# Side-chain replacements in a minibinder against a Hymenolepididae fatty-acid binding protein

Target, a cytosolic fatty-acid binding protein domain from Hymenolepididae: MEPFIGCWKYQTHENFDKFLNCVGVPYLISKIAVRMPASLSFARTENPDEYRTELSTITKTTGGIFKVGEGFQESTMRGGFMDSKIWLEDGVMKQEQNTDKGLIRTTRKIEGDTMFVTYNVGNIDSSQTYVKTS

Starting design, a 64-residue minibinder: SEFEEDLRKVLEEIMPEDEFFDLLRRVRASDMSIDEYIAKYAKDRGLSDDQHKALLKVVKKLFQ

This is the structural model for those sequences.
Amino acid sequence: MEPFIGCWKYQTHENFDKFLNCVGVPYLISKIAVRMPASLSFARTENPDEYRTELSTITKTTGGIFKVGEGFQESTMRGGFMDSKIWLEDGVMKQEQNTDKGLIRTTRKIEGDTMFVTYNVGNIDSSQTYVKTS
Amino acid sequence: SEFEEDLRKVLEEIMPEDEFFDLLRRVRASDMSIDEYIAKYAKDRGLSDDQHKALLKVVKKLFQ
Repeated sequence: MEPFIGCWKYQTHENFDKFLNCVGVPYLISKIAVRMPASLSFARTENPDEYRTELSTITKTTGGIFKVGEGFQESTMRGGFMDSKIWLEDGVMKQEQNTDKGLIRTTRKIEGDTMFVTYNVGNIDSSQTYVKTS
Repeated sequence: SEFEEDLRKVLEEIMPEDEFFDLLRRVRASDMSIDEYIAKYAKDRGLSDDQHKALLKVVKKLFQ
């Protein structure tokens, strides 16, 4: 988890508007969302092996508290919660989120001060980059 | 669609995109309701009734 700890600012995307629409974000809102500033954070809590993740846009903050490899309830941009799990494979962070629109599979890989993120749901693939800010 | 027309009206007639994102930040940080904040903004900037309505609808949609 150590390389991921901190705050990351959204930079670029590919196909993320279609990904958002596929997971239930109305089309017009997804077009604005990919242009909106966003930040992602991972932090340790007071508890051992426990982390907090937050994804913040201007209008909403989502996330949850988790232990690596254990299922947890993660809040969603549309409201409500989803079953989520975050684990590591060879330094790559992997996440699975169960939604009414299907299983979302996410990978996060760090190269220098850049985080490369991939998303999959059904036949839709997307990506983002984030740059470390703190 | 109505949202697209309202959003285009906001960005073409009322404020540029960067200013719009700053407005969203201020609305989120405010103790005022969305209705109260946008009404004050509309009055302060002299927006027409159509501009006020479009802005309010867009901002409400983006927050829920």

The site comprised a helical stretch of the target (Leu28, Ile29, Ile32, Arg35), the following Met36 and Pro37, a loop from Thr57 to Lys60, and Thr61 and Met77. All structures and binding outcomes described here were computed rather than measured.

In the starting design, the binder's helix 1 (Phe3, Glu4, Leu7) lay against target Leu28 and Ile32. Helix 2 supplied a salt bridge from Glu17 to target Arg35 and surrounded target Ile58 with Phe21, Leu24, Arg25 and Arg28. Helix 4 (Lys61, Leu62, Phe63) met target Ile29, Ile32 and Thr59. Each round made replacements in the binder and was compared with the working design, the best obtained up to that point.

## Round 1

Glu17 to Phe, Leu24 to Ile, Lys61 to Gln and Phe63 to Leu were together computed to be unfavorable. The original residues had contacted target Arg35, Ile58, Ile29 and Thr59, respectively, whereas the variant could not be placed reliably on the target. Phenylalanine cannot form the salt bridge to Arg35, a plausible cost, but no single replacement could be blamed.

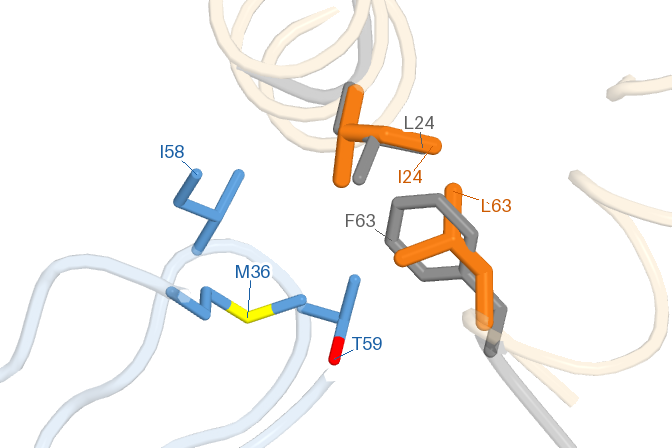
Leu24 to Ile and Phe63 to Leu overlaid on the earlier pose near target Met36, Ile58 and Thr59, with old side chains gray, new ones orange and target residues blue. Dashes in these pictures mark polar contacts in a single prediction; only those that persist from model to model count as bonds in the text.

## Round 2

With Lys61 to Ala and Leu62 to Phe in helix 4, the modelled interface improved, and both were kept. Leu62 had lain against target Ile32. Phe62 also reached Ile29 and Met36 while preserving the backbone hydrogen bond to Thr59, and Ala61 only grazed Ile29. Binder Phe21 exchanged target Pro37 for Ile32, and binder Leu24 gained Thr59. The larger ring probably covered the hydrophobic patch more fully, although its effect was not separated from that of the alanine.

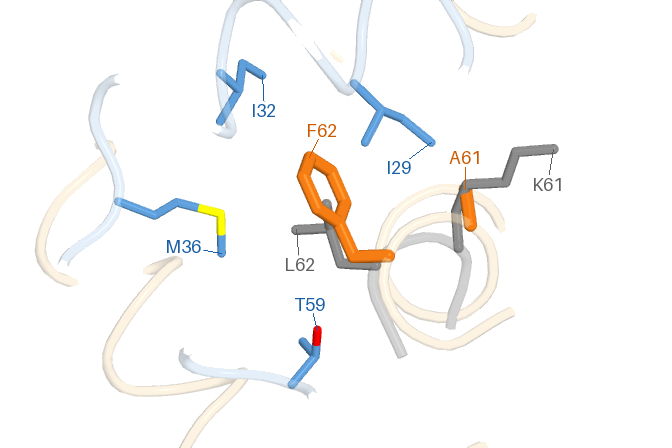
Leu62 to Phe and Lys61 to Ala beside target Ile29, Ile32, Met36 and Thr59.

## Round 3

Asp18 to Lys and Leu24 to Met in helix 2, with Arg45 to Lys in helix 3, gave what was expected to be a stronger binder. It became the working design. Leu24 had rested on target Thr59, while the flexible Met24 lightly brushed Met36, Ile58 and Thr59. Positions 18 and 45 made no lasting contact before or after, so the contacts did not clearly explain the gain.

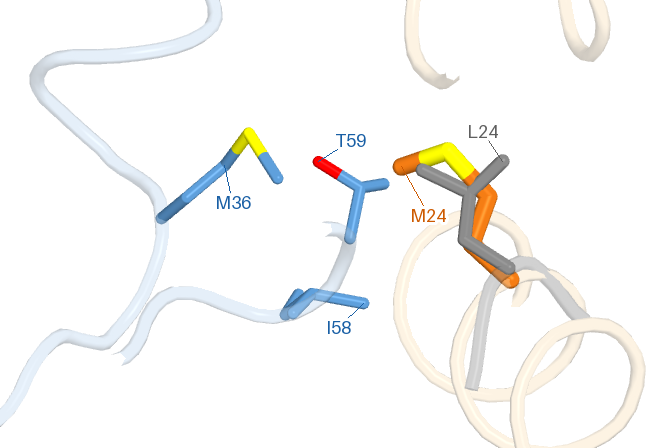
Leu24 to Met near target Met36, Ile58 and Thr59.

## Round 4

Under Glu17 to Tyr, Arg28 to Trp and Phe62 to Met, the modelled interface deteriorated sharply, leaving no dependable binding geometry. Binder Arg28 had hydrogen-bonded to the backbone of target Thr57 and Ile58 and to Thr61, while lying along Ile58, Thr59 and Lys60. Tryptophan could hardly reproduce that network. The salt bridge from Glu17 and the ring of Phe62 were removed at the same time.

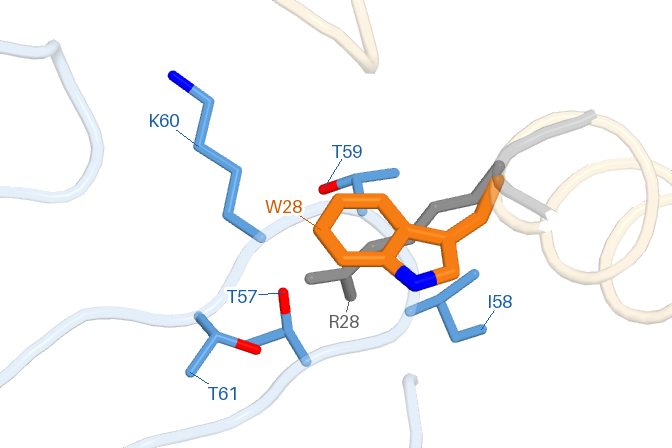
Arg28 to Trp overlaid on the earlier pose beside target Thr57 through Thr61.

## Round 5

Phe3 to Leu, Leu11 to Gly, Met24 to Leu and Lys57 to Arg left the modelled interface about as good as before, and none was adopted. Leu3 retained target Ile29 but lost Leu28, Gly11 gave up a marginal contact with Ile32, and Leu24 settled on Thr59. Binder position 57 stayed off the target. New contacts from binder Leu7 to target Leu28 and from Ala61 to target Ile29 may have offset the losses.

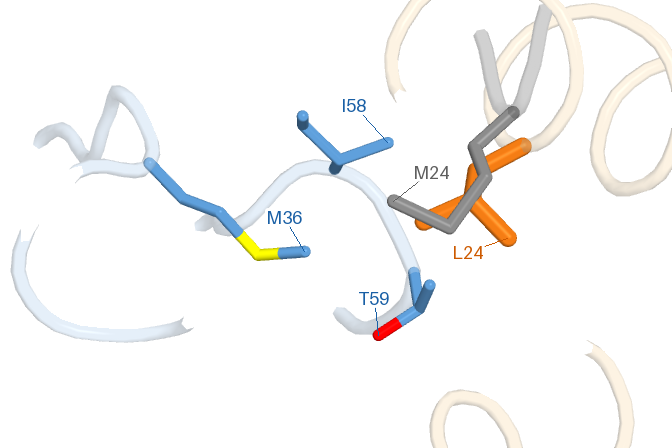
Met24 to Leu near target Met36, Ile58 and Thr59.

## Round 6

The combination of Phe21 to Asp, Arg25 to Gly, Phe62 to Trp and Phe63 to Gly was computed to be strongly unfavorable, and its position on the target was uncertain. Phe21 had spanned target Ile32, Arg35, Met36 and Ile58, so aspartate would bring a charge into largely nonpolar surroundings. The glycines removed side chains that had covered Ile58 and Thr59, and tryptophan may have been too bulky for the space Phe62 occupied.

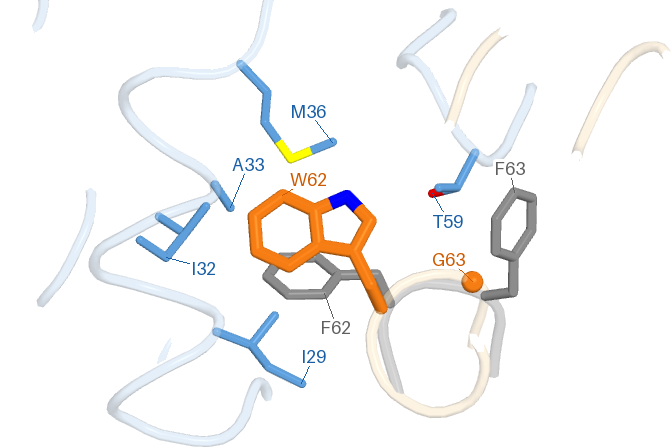
Phe62 to Trp and Phe63 to Gly overlaid on the earlier pose near target Ile29, Ile32, Ala33, Met36 and Thr59.

## Round 7

Arg28 to Glu alone produced what was expected to be a much weaker binder, with no credible placement on the target. Arginine's long side chain ends in a group that donates hydrogen bonds, which suits the backbone carbonyls of a loop such as target Thr57 and Ile58. Glutamate is shorter and accepts hydrogen bonds instead, so it probably could not hold this loop.

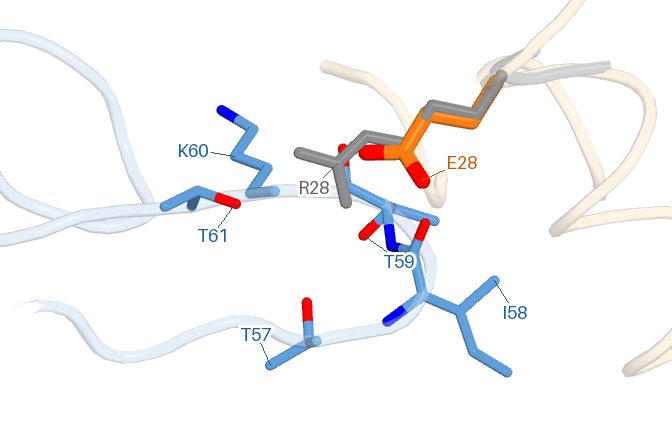
Arg28 to Glu overlaid on the earlier pose beside target Thr57 through Thr61.

## Round 8

Lys9 to Ile, in helix 1, was computed to be favorable and entered the working design. Neither side chain made a persistent contact with the target. An effect on the binder's own packing or charge was possible, but the interface offered no explanation.

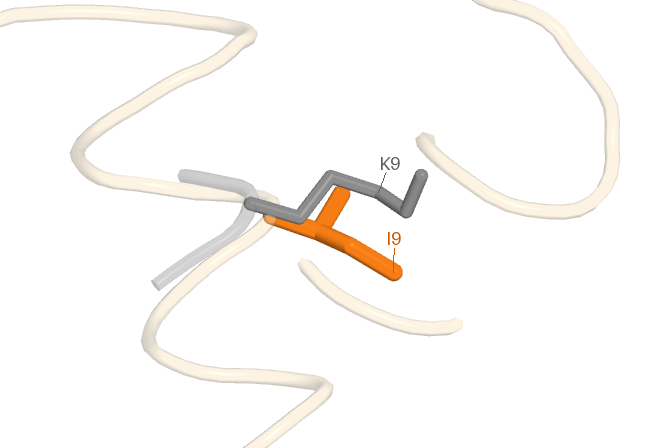
Lys9 to Ile, with no target residue near enough to be drawn.

## Round 9

When Phe3 to Leu was made by itself, the modelled interface deteriorated greatly. Phe3 had covered target Leu28 and Ile29, whereas the smaller leucine reached only Ile29, although binder Leu7 picked up Leu28. The ring probably covered this end of the target helix better. The same replacement had been tolerated among the changes of round 5, however, so its cost appeared to depend on the surrounding sequence.

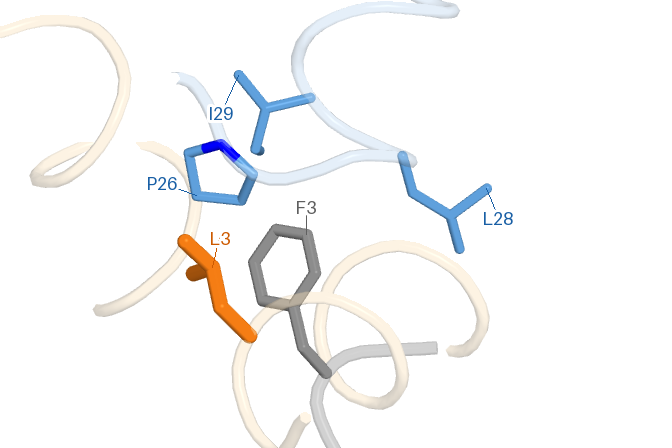
Phe3 to Leu beside target Pro26, Leu28 and Ile29.

## Round 10

Glu17 to Asp with Arg28 to Met was computed to be highly unfavorable, and the complex could not be modelled with confidence. Aspartate keeps the negative charge but has less reach toward target Arg35. Methionine keeps a long, flexible chain but lacks the donors that had bonded to target Thr57, Ile58 and Thr61. Either change could have contributed.

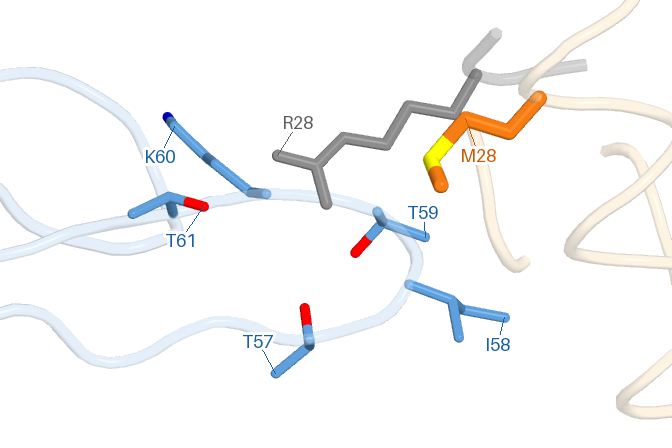
Arg28 to Met beside target Thr57 through Thr61.

## Round 11

Arg25 to Gln and Gln64 to Glu were computed to be roughly neutral and were not retained. Gln25 lay against target Ile58 as the arginine had, suggesting that this contact did not need a positive charge. The binder's terminal residue kept its hydrogen bond to target Lys60, as expected for an interaction made through the backbone.

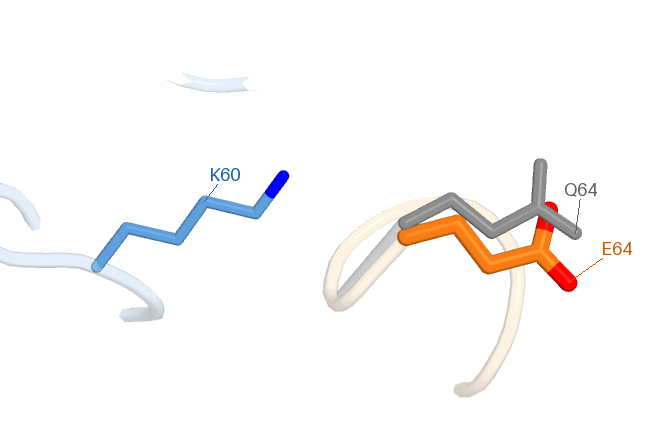
Gln64 to Glu beside target Lys60.

## Round 12

After Glu5 to Arg in helix 1, the modelled interface was essentially unchanged, and the working design kept Glu5. Neither residue engaged the target consistently, which probably explained why the charge reversal mattered so little.

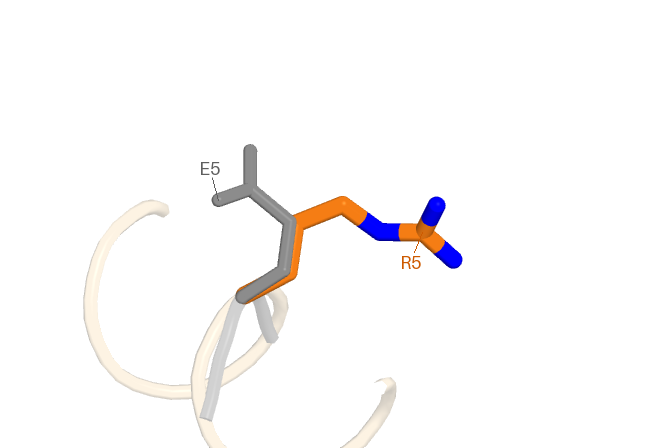
Glu5 to Arg, with no target residue within drawing range.

## Round 13

The variant carrying only Glu17 to Tyr was expected to be a far weaker binder. Tyrosine lay against target Ile32 and Arg35, but the salt bridge to Arg35 was gone. The added nonpolar contact apparently did not compensate for the charge pair, in keeping with the predicted losses in rounds 1 and 4, where aromatic residues also occupied this position.

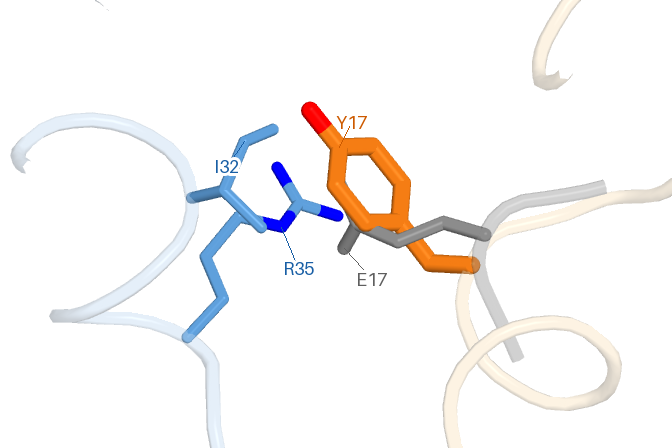
Glu17 to Tyr beside target Ile32 and Arg35.

## Round 14

Phe3 to Leu, Met24 to Leu and Lys53 to Glu made the modelled interface deteriorate substantially. Leu3 touched target Pro26 and Ile29 but again gave up Leu28, which binder Leu7 took on. Leu24 rested on target Thr59, and binder position 53 remained clear of the interface. Given round 9, the loss of Phe3 could have been sufficient to account for the result.

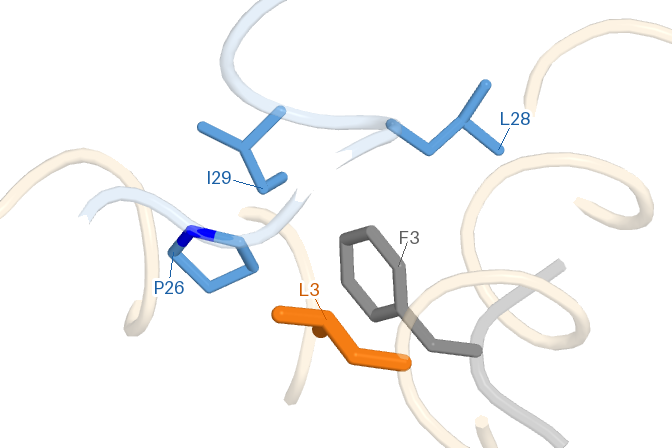
Phe3 to Leu near target Pro26, Leu28 and Ile29.

## Round 15

Ala61 to Gln, in helix 4, was computed to be unfavorable. Glutamine made fuller contact with target Ile29 than alanine had, but more contact did not mean a better interface. A polar amide beside this hydrophobic residue may lose hydration without gaining a hydrogen-bonding partner.

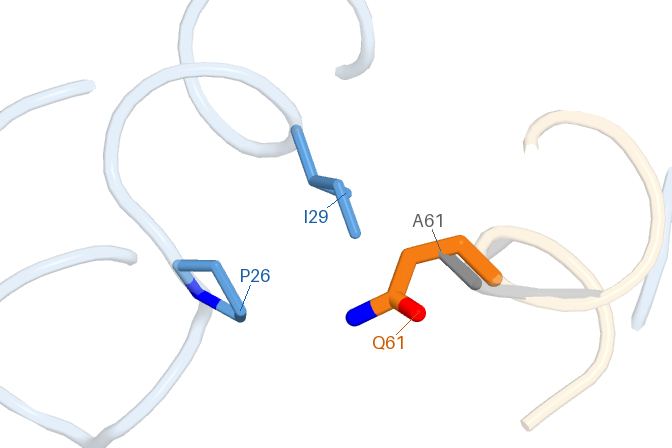
Ala61 to Gln beside target Pro26 and Ile29.

## Round 16

With Leu11 to Phe, Pro16 to Thr, Phe20 to Leu and Met32 to Leu, the modelled interface improved, and all four were carried forward. In helix 1, Phe11 sat firmly against target Ile32, which Leu11 had only skimmed. Binder Leu7 gained target Leu28, and Ala61 closed onto target Ile29. The binder's loop positions 16 and 32 and helix 2 position 20 had no sustained target contact. Fuller coverage of the target helix was a plausible cause, but Phe11 was not tested alone.

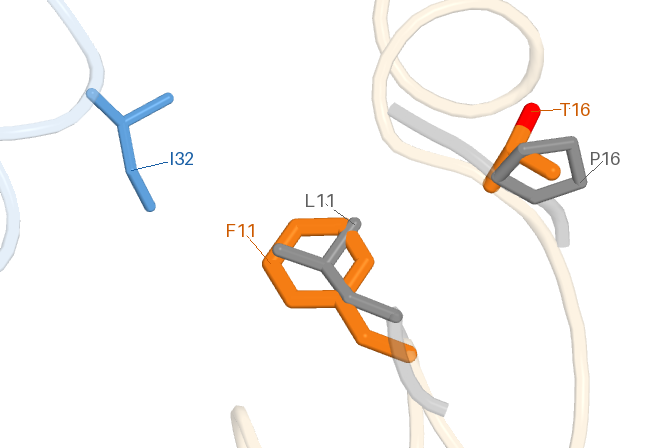
Leu11 to Phe and Pro16 to Thr, shown with target Ile32.

## Round 17

Phe21 to His, Arg25 to Asn, Arg28 to Asn and Ala61 to Ile yielded what was expected to be a much weaker binder, for which no reliable complex emerged. Three residues around target Ile58 became smaller, and histidine is more polar than phenylalanine. Asn28 was probably too short to rebuild the arginine's hydrogen bonds. The effect of Ile61, at the position facing target Ile29, could not be distinguished.

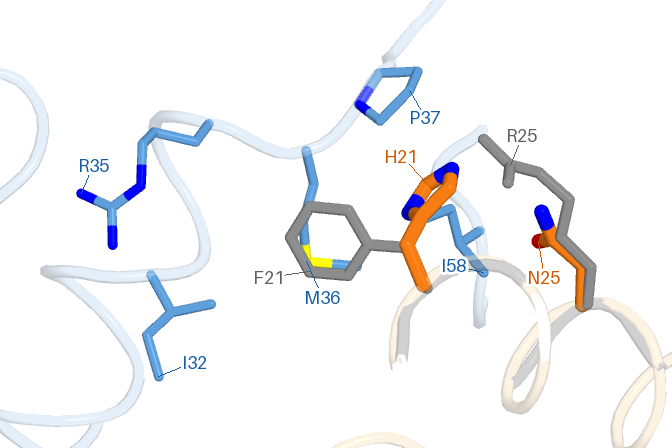
Phe21 to His and Arg25 to Asn overlaid on the earlier pose near target Ile32, Arg35, Met36, Pro37 and Ile58.

## Round 18

Met24 to Leu on its own was computed to make little difference, so Met24 stayed. Both hydrophobic side chains lay against target Thr59. Their equivalence here cautioned against crediting the gain in round 3 to methionine.

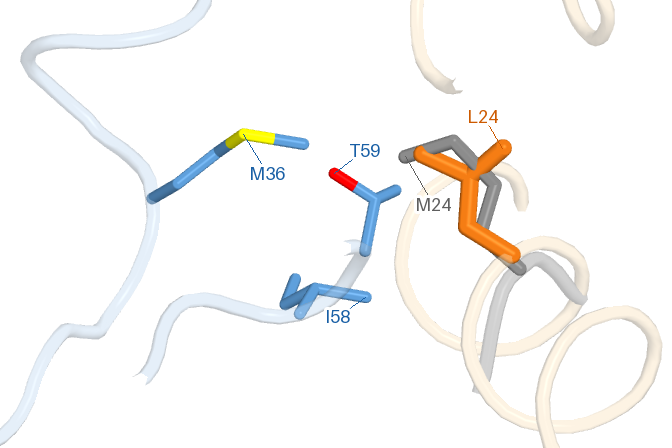
Met24 to Leu beside target Met36, Ile58 and Thr59.

## Round 19

Combining Glu5 to Arg with Met24 to Leu gave a binder expected to be about as strong as the working design, which was retained. Arg5 stayed away from the target and Leu24 preserved the contact with target Thr59, consistent with their separate results.

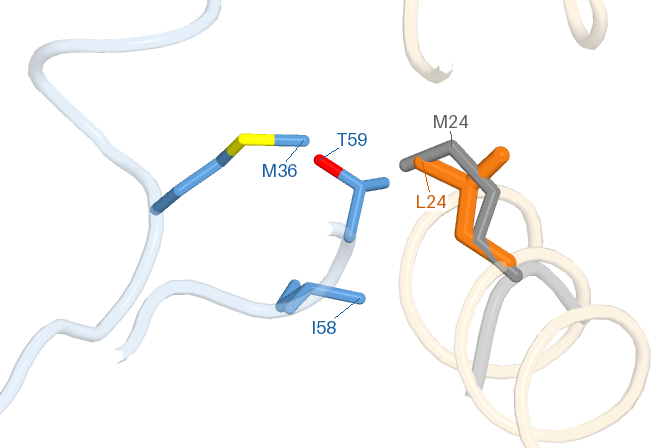
Met24 to Leu shown with target Met36, Ile58 and Thr59.

## Final design

The best design was that of round 16, which incorporated the replacements from rounds 2, 3 and 8. Its interface was modelled with confidence, and it was expected to be a far stronger binder than the starting design.

Final sequence: SEFEEDLRIVFEEIMTEKELFDLMRRVRASDLSIDEYIAKYAKDKGLSDDQHKALLKVVKAFFQ

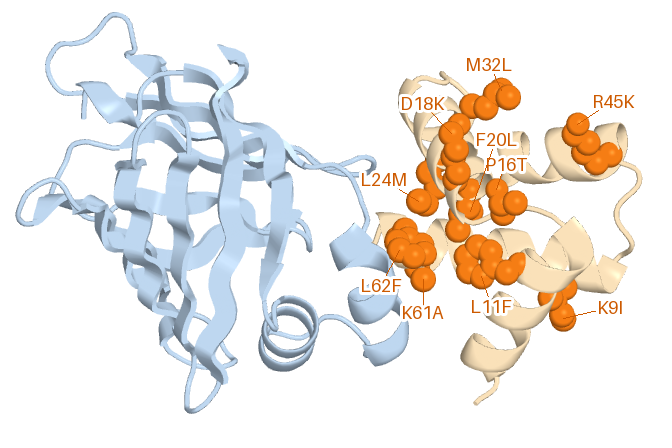
The final complex, with the target pale blue, the binder pale orange and side chains that differ from the start as orange spheres.

## What the target wants from a binder

The predictions favored broad hydrophobic coverage of target Leu28, Ile29, Ile32 and Met36, supplied by binder Phe3, Leu7, Phe11, Phe21 and Phe62. Only Phe3 was examined alone, so support for the other rings came from combined replacements. Beside target Ile29, the small, nonpolar Ala61 was preferred to glutamine.

They also favored two charged anchors: binder Glu17 paired with target Arg35, and binder Arg28 hydrogen-bonded to target Thr57, Ile58 and Thr61. Every variant that altered either anchor fared worse, including single replacements at each. Other positions were more permissive. Methionine or leucine served at binder position 24 against target Thr59, which Phe63 also covered, and arginine or glutamine appeared acceptable at position 25 against Ile58.

The predictions argued against trading either anchor for nonpolar contact, shrinking Phe3, or placing polar side chains against the hydrophobic patch. Positions outside the interface still merited testing, since Lys9 to Ile was computed to be favorable without a lasting target contact.